User: The target is a phosphate ABC transporter substrate-binding protein from Glaciecola sp., or possibly one domain of it: MPLVLAVHQDNEISSLDKKDVIDIYMGRYSTFPNGQIAKPVDFPTNSIERTTFYQALVGKTERKINAYWSRLLFSGRATPPLEASSKQAVIDLLGESTLIYIHKGDITKEMKIVYQL

The starting antibody Fv is: VH: QVQLQESGPGLVKPSETLSLTCTVSGGSISSSGYRWGWIRQPPGKGLEWIGSILYSGSTSYNPSLKSRVTISVDTSKNQFSLKMNSMTAADTAVYYCAREVLKVVKRDDDIEVPAVDYWGQGTLVTVSS VL: QSALTQPPSVSGAPGQRVAISCTGSSASSGGGIDAHWYQQLPRTAPKLLIYGDDERASGVPDRFSGSQSGTSASLVITGLQPEDEADYFCQSLGSNLSTMVFGTGTKVTVL

Folding the sequences together gives this model.
Amino acid sequence: MPLVLAVHQDNEISSLDKKDVIDIYMGRYSTFPNGQIAKPVDFPTNSIERTTFYQALVGKTERKINAYWSRLLFSGRATPPLEASSKQAVIDLLGESTLIYIHKGDITKEMKIVYQL
Amino acid sequence: QVQLQESGPGLVKPSETLSLTCTVSGGSISSSGYRWGWIRQPPGKGLEWIGSILYSGSTSYNPSLKSRVTISVDTSKNQFSLKMNSMTAADTAVYYCAREVLKVVKRDDDIEVPAVDYWGQGTLVTVSS
Amino acid sequence: QSALTQPPSVSGAPGQRVAISCTGSSASSGGGIDAHWYQQLPRTAPKLLIYGDDERASGVPDRFSGSQSGTSASLVITGLQPEDEADYFCQSLGSNLSTMVFGTGTKVTVL
């Protein structure tokens, strides 16, 4: 089942490209392309969703993503995505500013798909 | 050559607050690429990282100590400080200040782990009535 | 957050080889331990000895080396000398990317 990027149905963003997703999740930008605040959400550490997402998005293992964030945190340059405690917590964190990834089969009526990996 | 020196009281009463200062000489606390930390060692025991601070004021703490620890920085004095509330006999230890730097772990050069490259000489803090 | 596990002590005669293991829960998912090593001589502060696999800190003799395999890291001392009698600690990231954790420590005794 492929992973998709989603926002809340009421979010004005209707689509993102891969570069937009990379820029938000890797801390290069804190906003969607329309200038609204973007709050990326990560699945729990070591989850299949998280490992699959980063491999598909940037070709990196979770270990290398963790090293990337350790470096940025050590220098104070950026803040990593908010880590949810479970799949249900990812769904519950869906709000006006959030960006999530989730399996396409787990999409709810409150979600709008903006990019497909 | 960078040097770190701890200062503060060697005796603290139970339930009181420990206050220590680390003075950095031979280099600037504001230099990029470094984090400034506190590590303690109970007599005859191992090392425990307490927490660290960037010169900007951003902190990271050992989760088991976070509720009672505050680390601060004073760049004008080239110093950083530790306050630890609610001291007990279990907190008796040698307290070290430390400079931390990312070091390559030699795999594919994109993996780095913080290391302590300079230590203070340590100061014994005893918690006693 | 658990300390990294080390043997409490190892010993050897002068000229011999000793090895110190370091294992723990701080390893990344499916990966090996990424550890640094410190030497603490009696009544002194620790000092950085080996960072990563085999990078020696300034002034450290080449009889000290490190290696990492699977979920374990090792410090190896060849040609053991009386001045190598000390406590040795490994250190890595804790469970949080901003945190540190030390090993339980190993006392090296030179016979």

Where does it sit?

Expert: On a helical stretch of the target, from R63 to S75. Binder residues carry H: or L: for the heavy or light chain, numbered sequentially along each, and target residues have no prefix. All structures and binding effects here are computed, not measured.

CDR-H3 meets the basic residues: H:D110 forms a salt bridge with K64, H:E112 forms one with R71, and H:I111 lies against R63, which pairs with L:D34. H:R35, H:L54, H:L102 and H:P114 gather around F74, while L:L97 rests on N66.

User: What's the predicted binding outcome of H:Y34W with H:D108N?

Expert: A large reduction. H:Y34 in CDR-H1 only grazes F74, as H:D108 in CDR-H3 does K64. The variant has no reliable pose, so its contacts are unknown. Added bulk or the loss of an acid near lysine could be responsible.

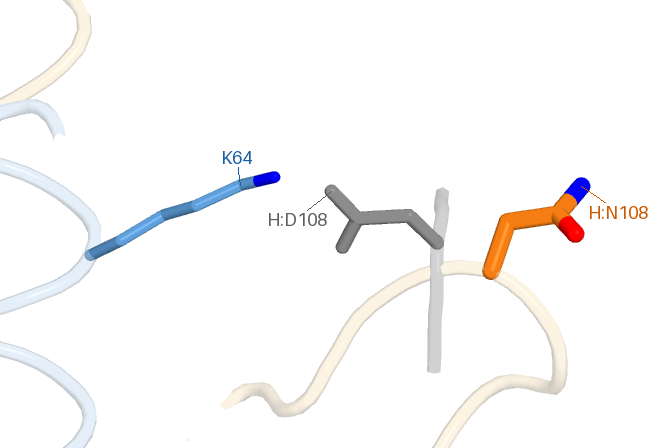
H:D108N near K64, overlaid on the earlier pose, with the old side chain gray, the new one orange and target residues blue. Here and below, any dashes link polar atoms that lie close in one sampled model; the text goes by what most predictions agree on, which may be fewer bonds.

User: How should the H:V101F, L:S98L variant rank against the running best?

Expert: Below it, by prediction. H:V101 in CDR-H3 and L:S98 in CDR-L3 sit at the edges of F74 and L73, respectively. Larger hydrophobic groups might seem suited to that patch, but the model cannot place this design confidently, leaving the cause unclear.

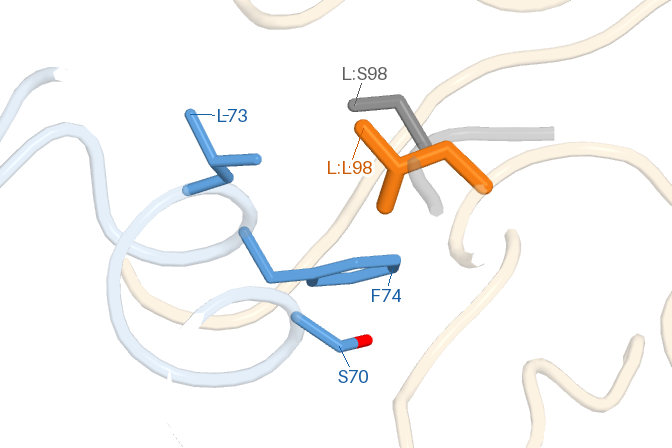
L:S98L with target residues S70, L73 and F74.

User: What happens to binding if we go with H:D109P and H:E112A?

Expert: It is predicted to weaken. H:D109 brushes R71, while H:E112 packs against it and pairs with its charge. Alanine can make no salt bridge and offers little packing surface, and proline constrains the loop. With no trustworthy pose, either remains a possible cause.

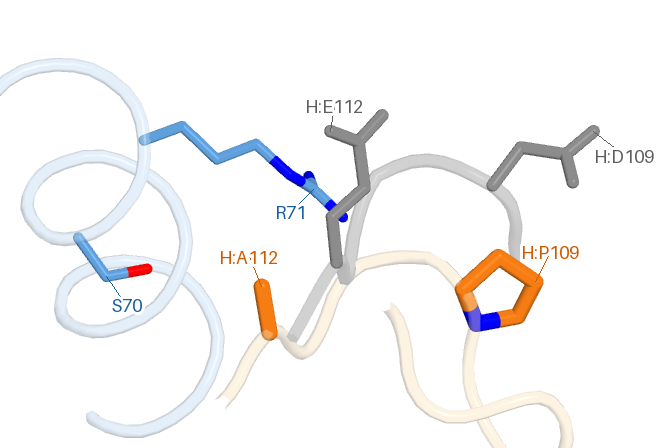
H:D109P and H:E112A with S70 and R71.

User: What is the expected outcome of H:G33Y with H:P114I?

Expert: A large reduction. H:G33 in CDR-H1 skirts F74, and H:P114 in CDR-H3 lies against it. No dependable pose emerges. Glycine and proline both have unusual backbone preferences, so replacing them may reshape the loops around that ring.

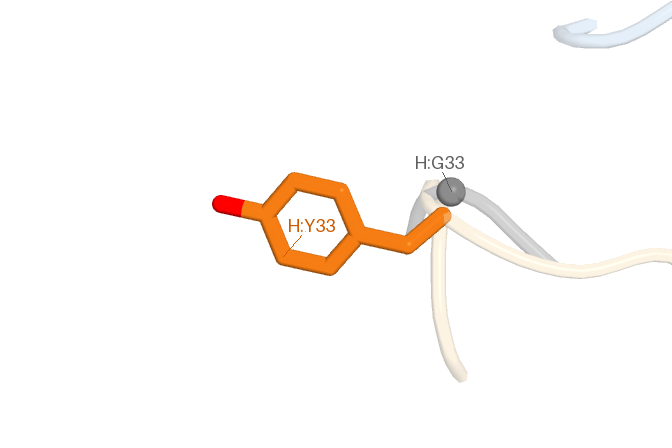
H:G33Y overlaid on the earlier pose, with no target residue close enough to draw.

User: Where does H:E112H rank?

Expert: Far below the running best in predicted binding. Glutamate's salt bridge to R71 is unavailable to histidine, whose rigid, polar ring may also fit poorly here. That is an inference, since the variant's placement is uncertain.

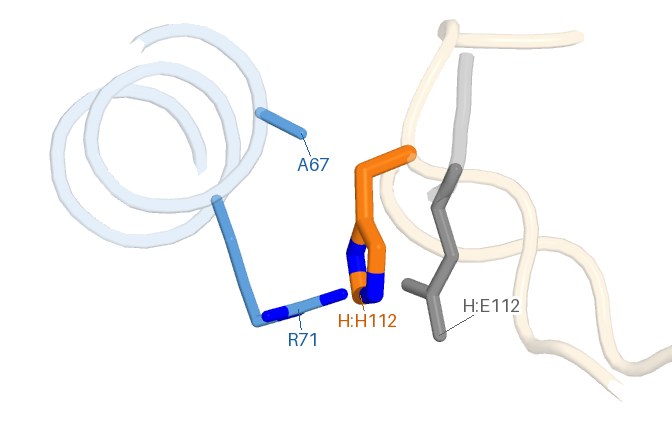
H:E112H overlaid on the earlier pose, beside A67 and R71.

User: What happens with H:R35I and H:D109Y?

Expert: Predicted binding gets much weaker. H:R35 in CDR-H1 lies against F74, and H:D109 lightly touches R71. Isoleucine lacks arginine's reach, and tyrosine removes an acid near a basic surface, but without a credible pose neither can be singled out.

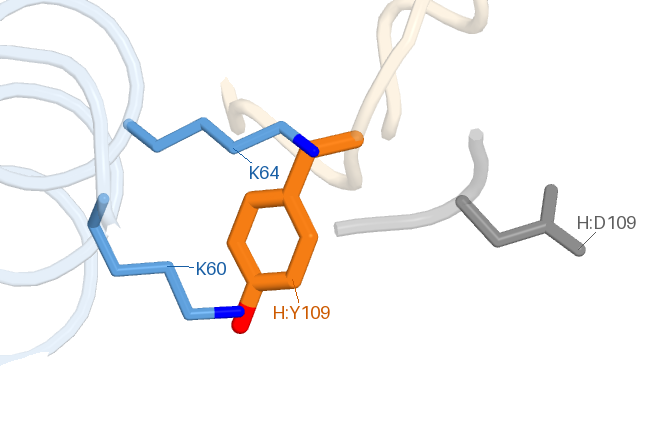
H:D109Y overlaid on the earlier pose, with K60 and K64.

User: What's the outcome of L:D54E?

Expert: A predicted improvement, making this the running best. Neither acid at this CDR-L2 position touches the target consistently. Elsewhere, H:D109 gains a backbone hydrogen bond to R63 and packing against K64, and H:E112 gains a backbone hydrogen bond to S70. R71 loses its salt bridge with H:E112 and its contact with H:L102. The effect seems indirect, and the contacts don't reveal how it arises.

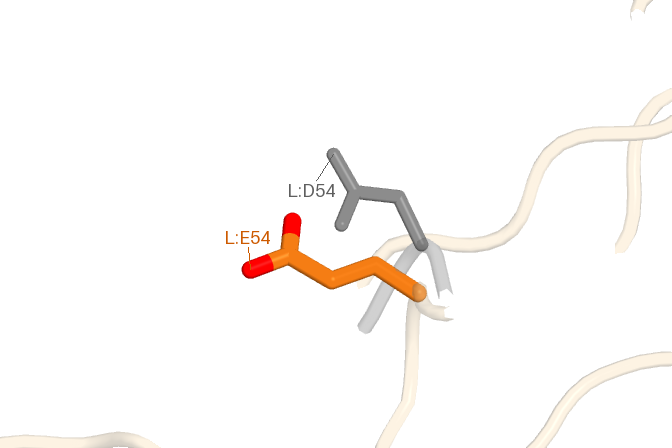
L:D54E with the two models superimposed and no target residue close enough to draw.

User: How should H:E112L with L:L97I rank against that?

Expert: Far above it in predicted binding, so both substitutions join L:D54E in the running best. Position H:112 trades its contacts with S70 for leucine packing against A67 and R71, plausibly because a methyl group and arginine's hydrocarbon stem suit a nonpolar partner. L:I97 meets N66 and W69, as the leucine did.

The pose also shifts. H:S32 hydrogen-bonds to the S75 backbone, H:G33 bonds backbone to backbone with F74, and H:L54 reaches L73, while H:R107 and H:D109 let go of R63. Neither substitution can take the credit alone.

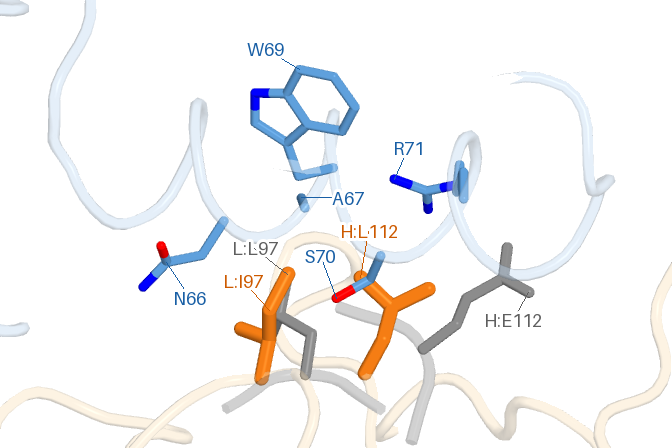
H:E112L and L:L97I with N66, A67, W69, S70 and R71.

User: What happens if we go with H:G33W and L:G30T?

Expert: Binding is expected to weaken sharply. Tryptophan loses glycine's backbone bond to F74 and only skims the residue. The H:S32 bond to S75 goes too, as does packing of H:L54 on L73 and L:N96 on E83. In CDR-L1, position L:30 merely swaps a faint touch on N46 for one on R63. A close backbone approach may require a small residue at H:33, though the paired change leaves that unproven.

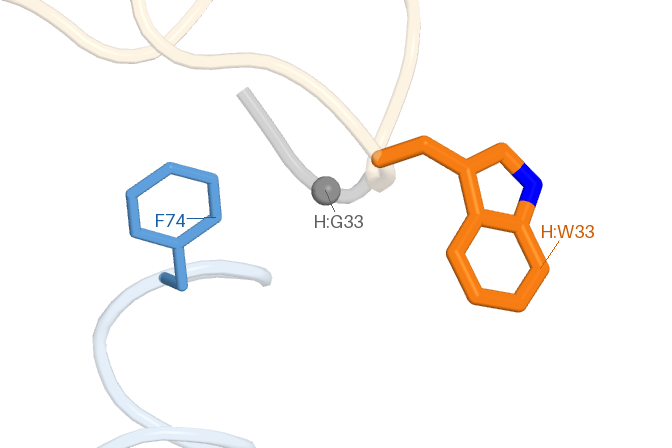
H:G33W beside F74.

User: What's the predicted outcome of H:S58D?

Expert: No meaningful shift, and the running best stays. Serine in CDR-H2 hardly reaches T79, whereas aspartate hydrogen-bonds to it. The new bond may only repay the cost of drawing a charged group away from water.

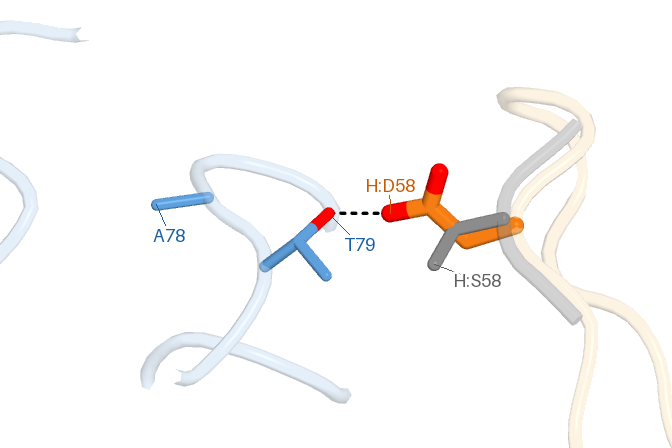
H:S58D beside A78 and T79.

User: How does H:E100V rank?

Expert: Far below the running best, as modelled. Valine in CDR-H3 packs against F74, which glutamate only grazes, and H:R35 gains a bond to the L73 backbone. However, H:S32 and H:G33 lose their hydrogen bonds, and H:L54 leaves L73. Extra hydrophobic contact apparently fails to compensate for disturbing that arrangement.

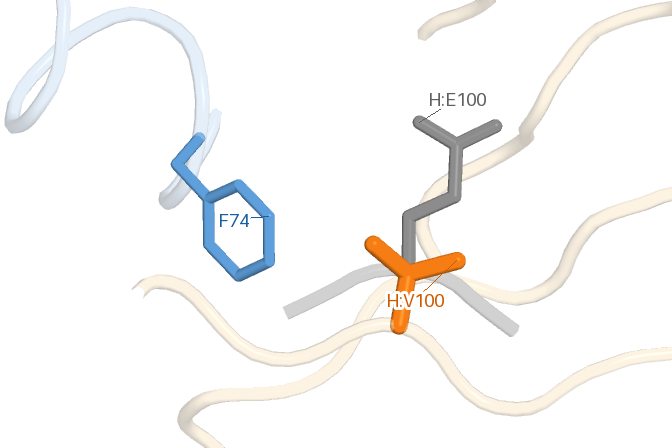
H:E100V beside F74.

User: What happens with L:A27Q?

Expert: Predicted binding gets weaker. Alanine in CDR-L1 lightly touches T45 and N66. Glutamine packs against T45, and H:D110 gains packing against K64. These added contacts don't explain the decline.

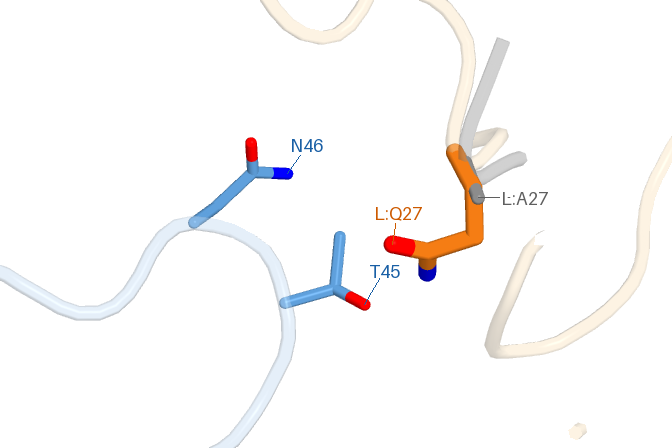
L:A27Q beside T45 and N46.

User: What's the outcome of H:R35G?

Expert: A predicted reduction. Arginine's long side chain lies against F74, which glycine scarcely reaches. H:Y55 picks up contacts with F74, S75 and G76, while L:N96 loses E83. Arginine probably forms a wall beside the ring that the tyrosine cannot fully replace.

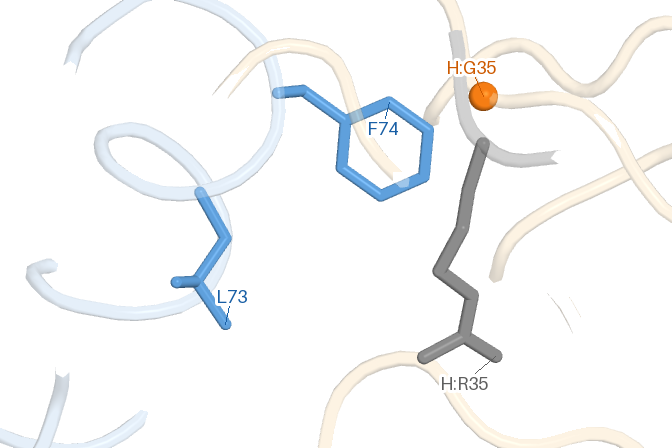
H:R35G beside L73 and F74.

User: How should H:I111L with L:I97F be ranked?

Expert: Far below the running best in the predictions. Both touch more of the target: H:L111 adds N66 and A67 to R63, and L:F97 adds L73 and P80 to N66 and W69. R63 gains a salt bridge with H:D109 but also a like-charged neighbor, H:K106. Meanwhile, the H:S32 and H:G33 bonds and the packing of H:L54 on L73 disappear, suggesting that the new shapes displace the heavy chain.

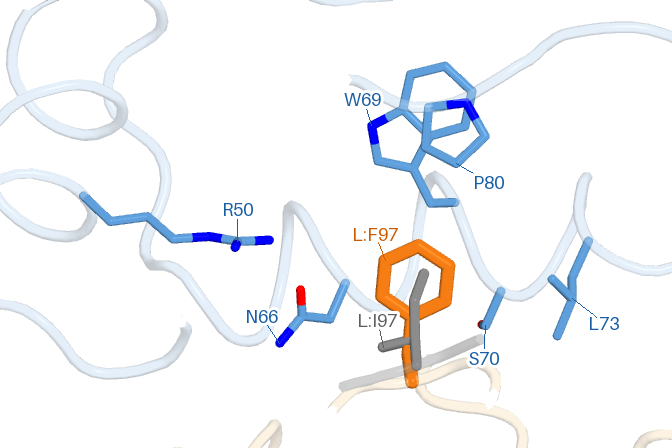
L:I97F among R50, N66, W69, S70, L73 and P80.

User: What happens if we go with H:D110N and H:P114K?

Expert: Computed binding gets much weaker. H:D110 packs against R63 and A67 and forms a salt bridge with K64, whereas neutral asparagine keeps only a faint touch on A67. Lysine at H:114 still meets F74, but brings positive charge toward an already basic helix. Despite new contacts around F74 and S75, the H:S32 and H:G33 bonds vanish and H:L54 leaves L73. Either substitution could contribute.

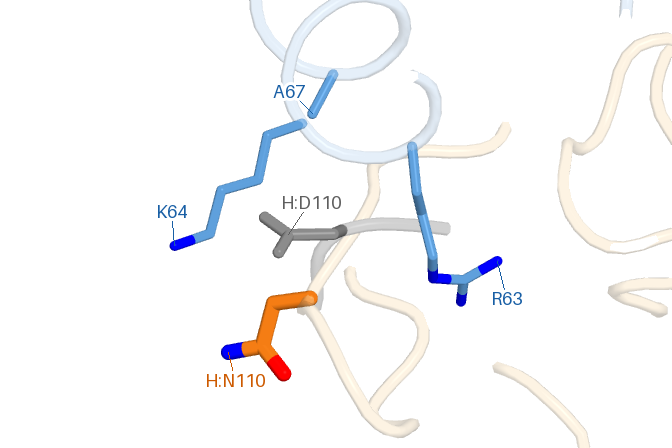
H:D110N with R63, K64 and A67.

User: Which design comes out best overall?

Expert: The one carrying L:D54E, H:E112L and L:L97I. It is predicted to bind far better than the start, with moderate confidence in its modelled interface.

Its sequence is: VH: QVQLQESGPGLVKPSETLSLTCTVSGGSISSSGYRWGWIRQPPGKGLEWIGSILYSGSTSYNPSLKSRVTISVDTSKNQFSLKMNSMTAADTAVYYCAREVLKVVKRDDDILVPAVDYWGQGTLVTVSS VL: QSALTQPPSVSGAPGQRVAISCTGSSASSGGGIDAHWYQQLPRTAPKLLIYGDEERASGVPDRFSGSQSGTSASLVITGLQPEDEADYFCQSLGSNISTMVFGTGTKVTVL

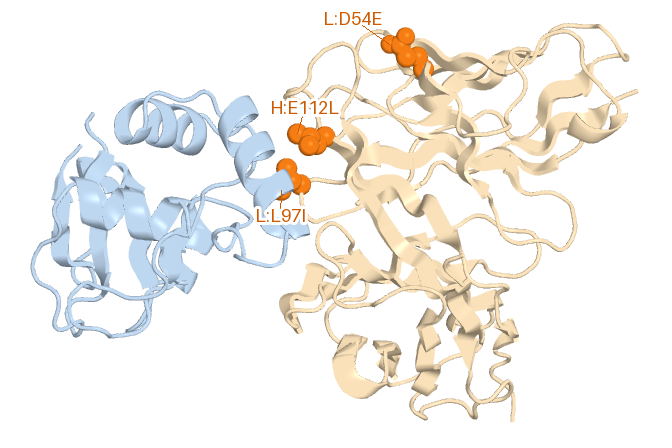
The final complex, with the target pale blue, the binder pale orange and side chains that differ from the start as orange spheres.

User: What does this target want from a binder?

Expert: The predictions favor acids facing the basic end of the helix, with H:D108 at R63 and H:D110 at K64. Along its middle, they favor branched aliphatic side chains: H:I111 against R63, H:L112 against A67 and R71, and L:I97 against N66 and W69. A salt bridge to R71 appears dispensable. Glutamate is preferred at L:54, for reasons that remain unclear.

At the other end, they favor enclosing F74 with the long H:R35 and the nonpolar H:L54, H:L102 and H:P114, while small H:S32 and H:G33 hydrogen-bond to the target backbone. Every variant that loses those bonds, along with H:L54's contact with L73, ranks far lower.

The predictions argue against histidine at H:112, glycine at H:35, valine at H:100 and glutamine at L:27. Less certainly, since the evidence comes from paired substitutions, they disfavor aromatics at H:33 or L:97, neutralizing H:D110 and replacing H:P114. Above all, they disfavor extra contact that costs the close fit around F74.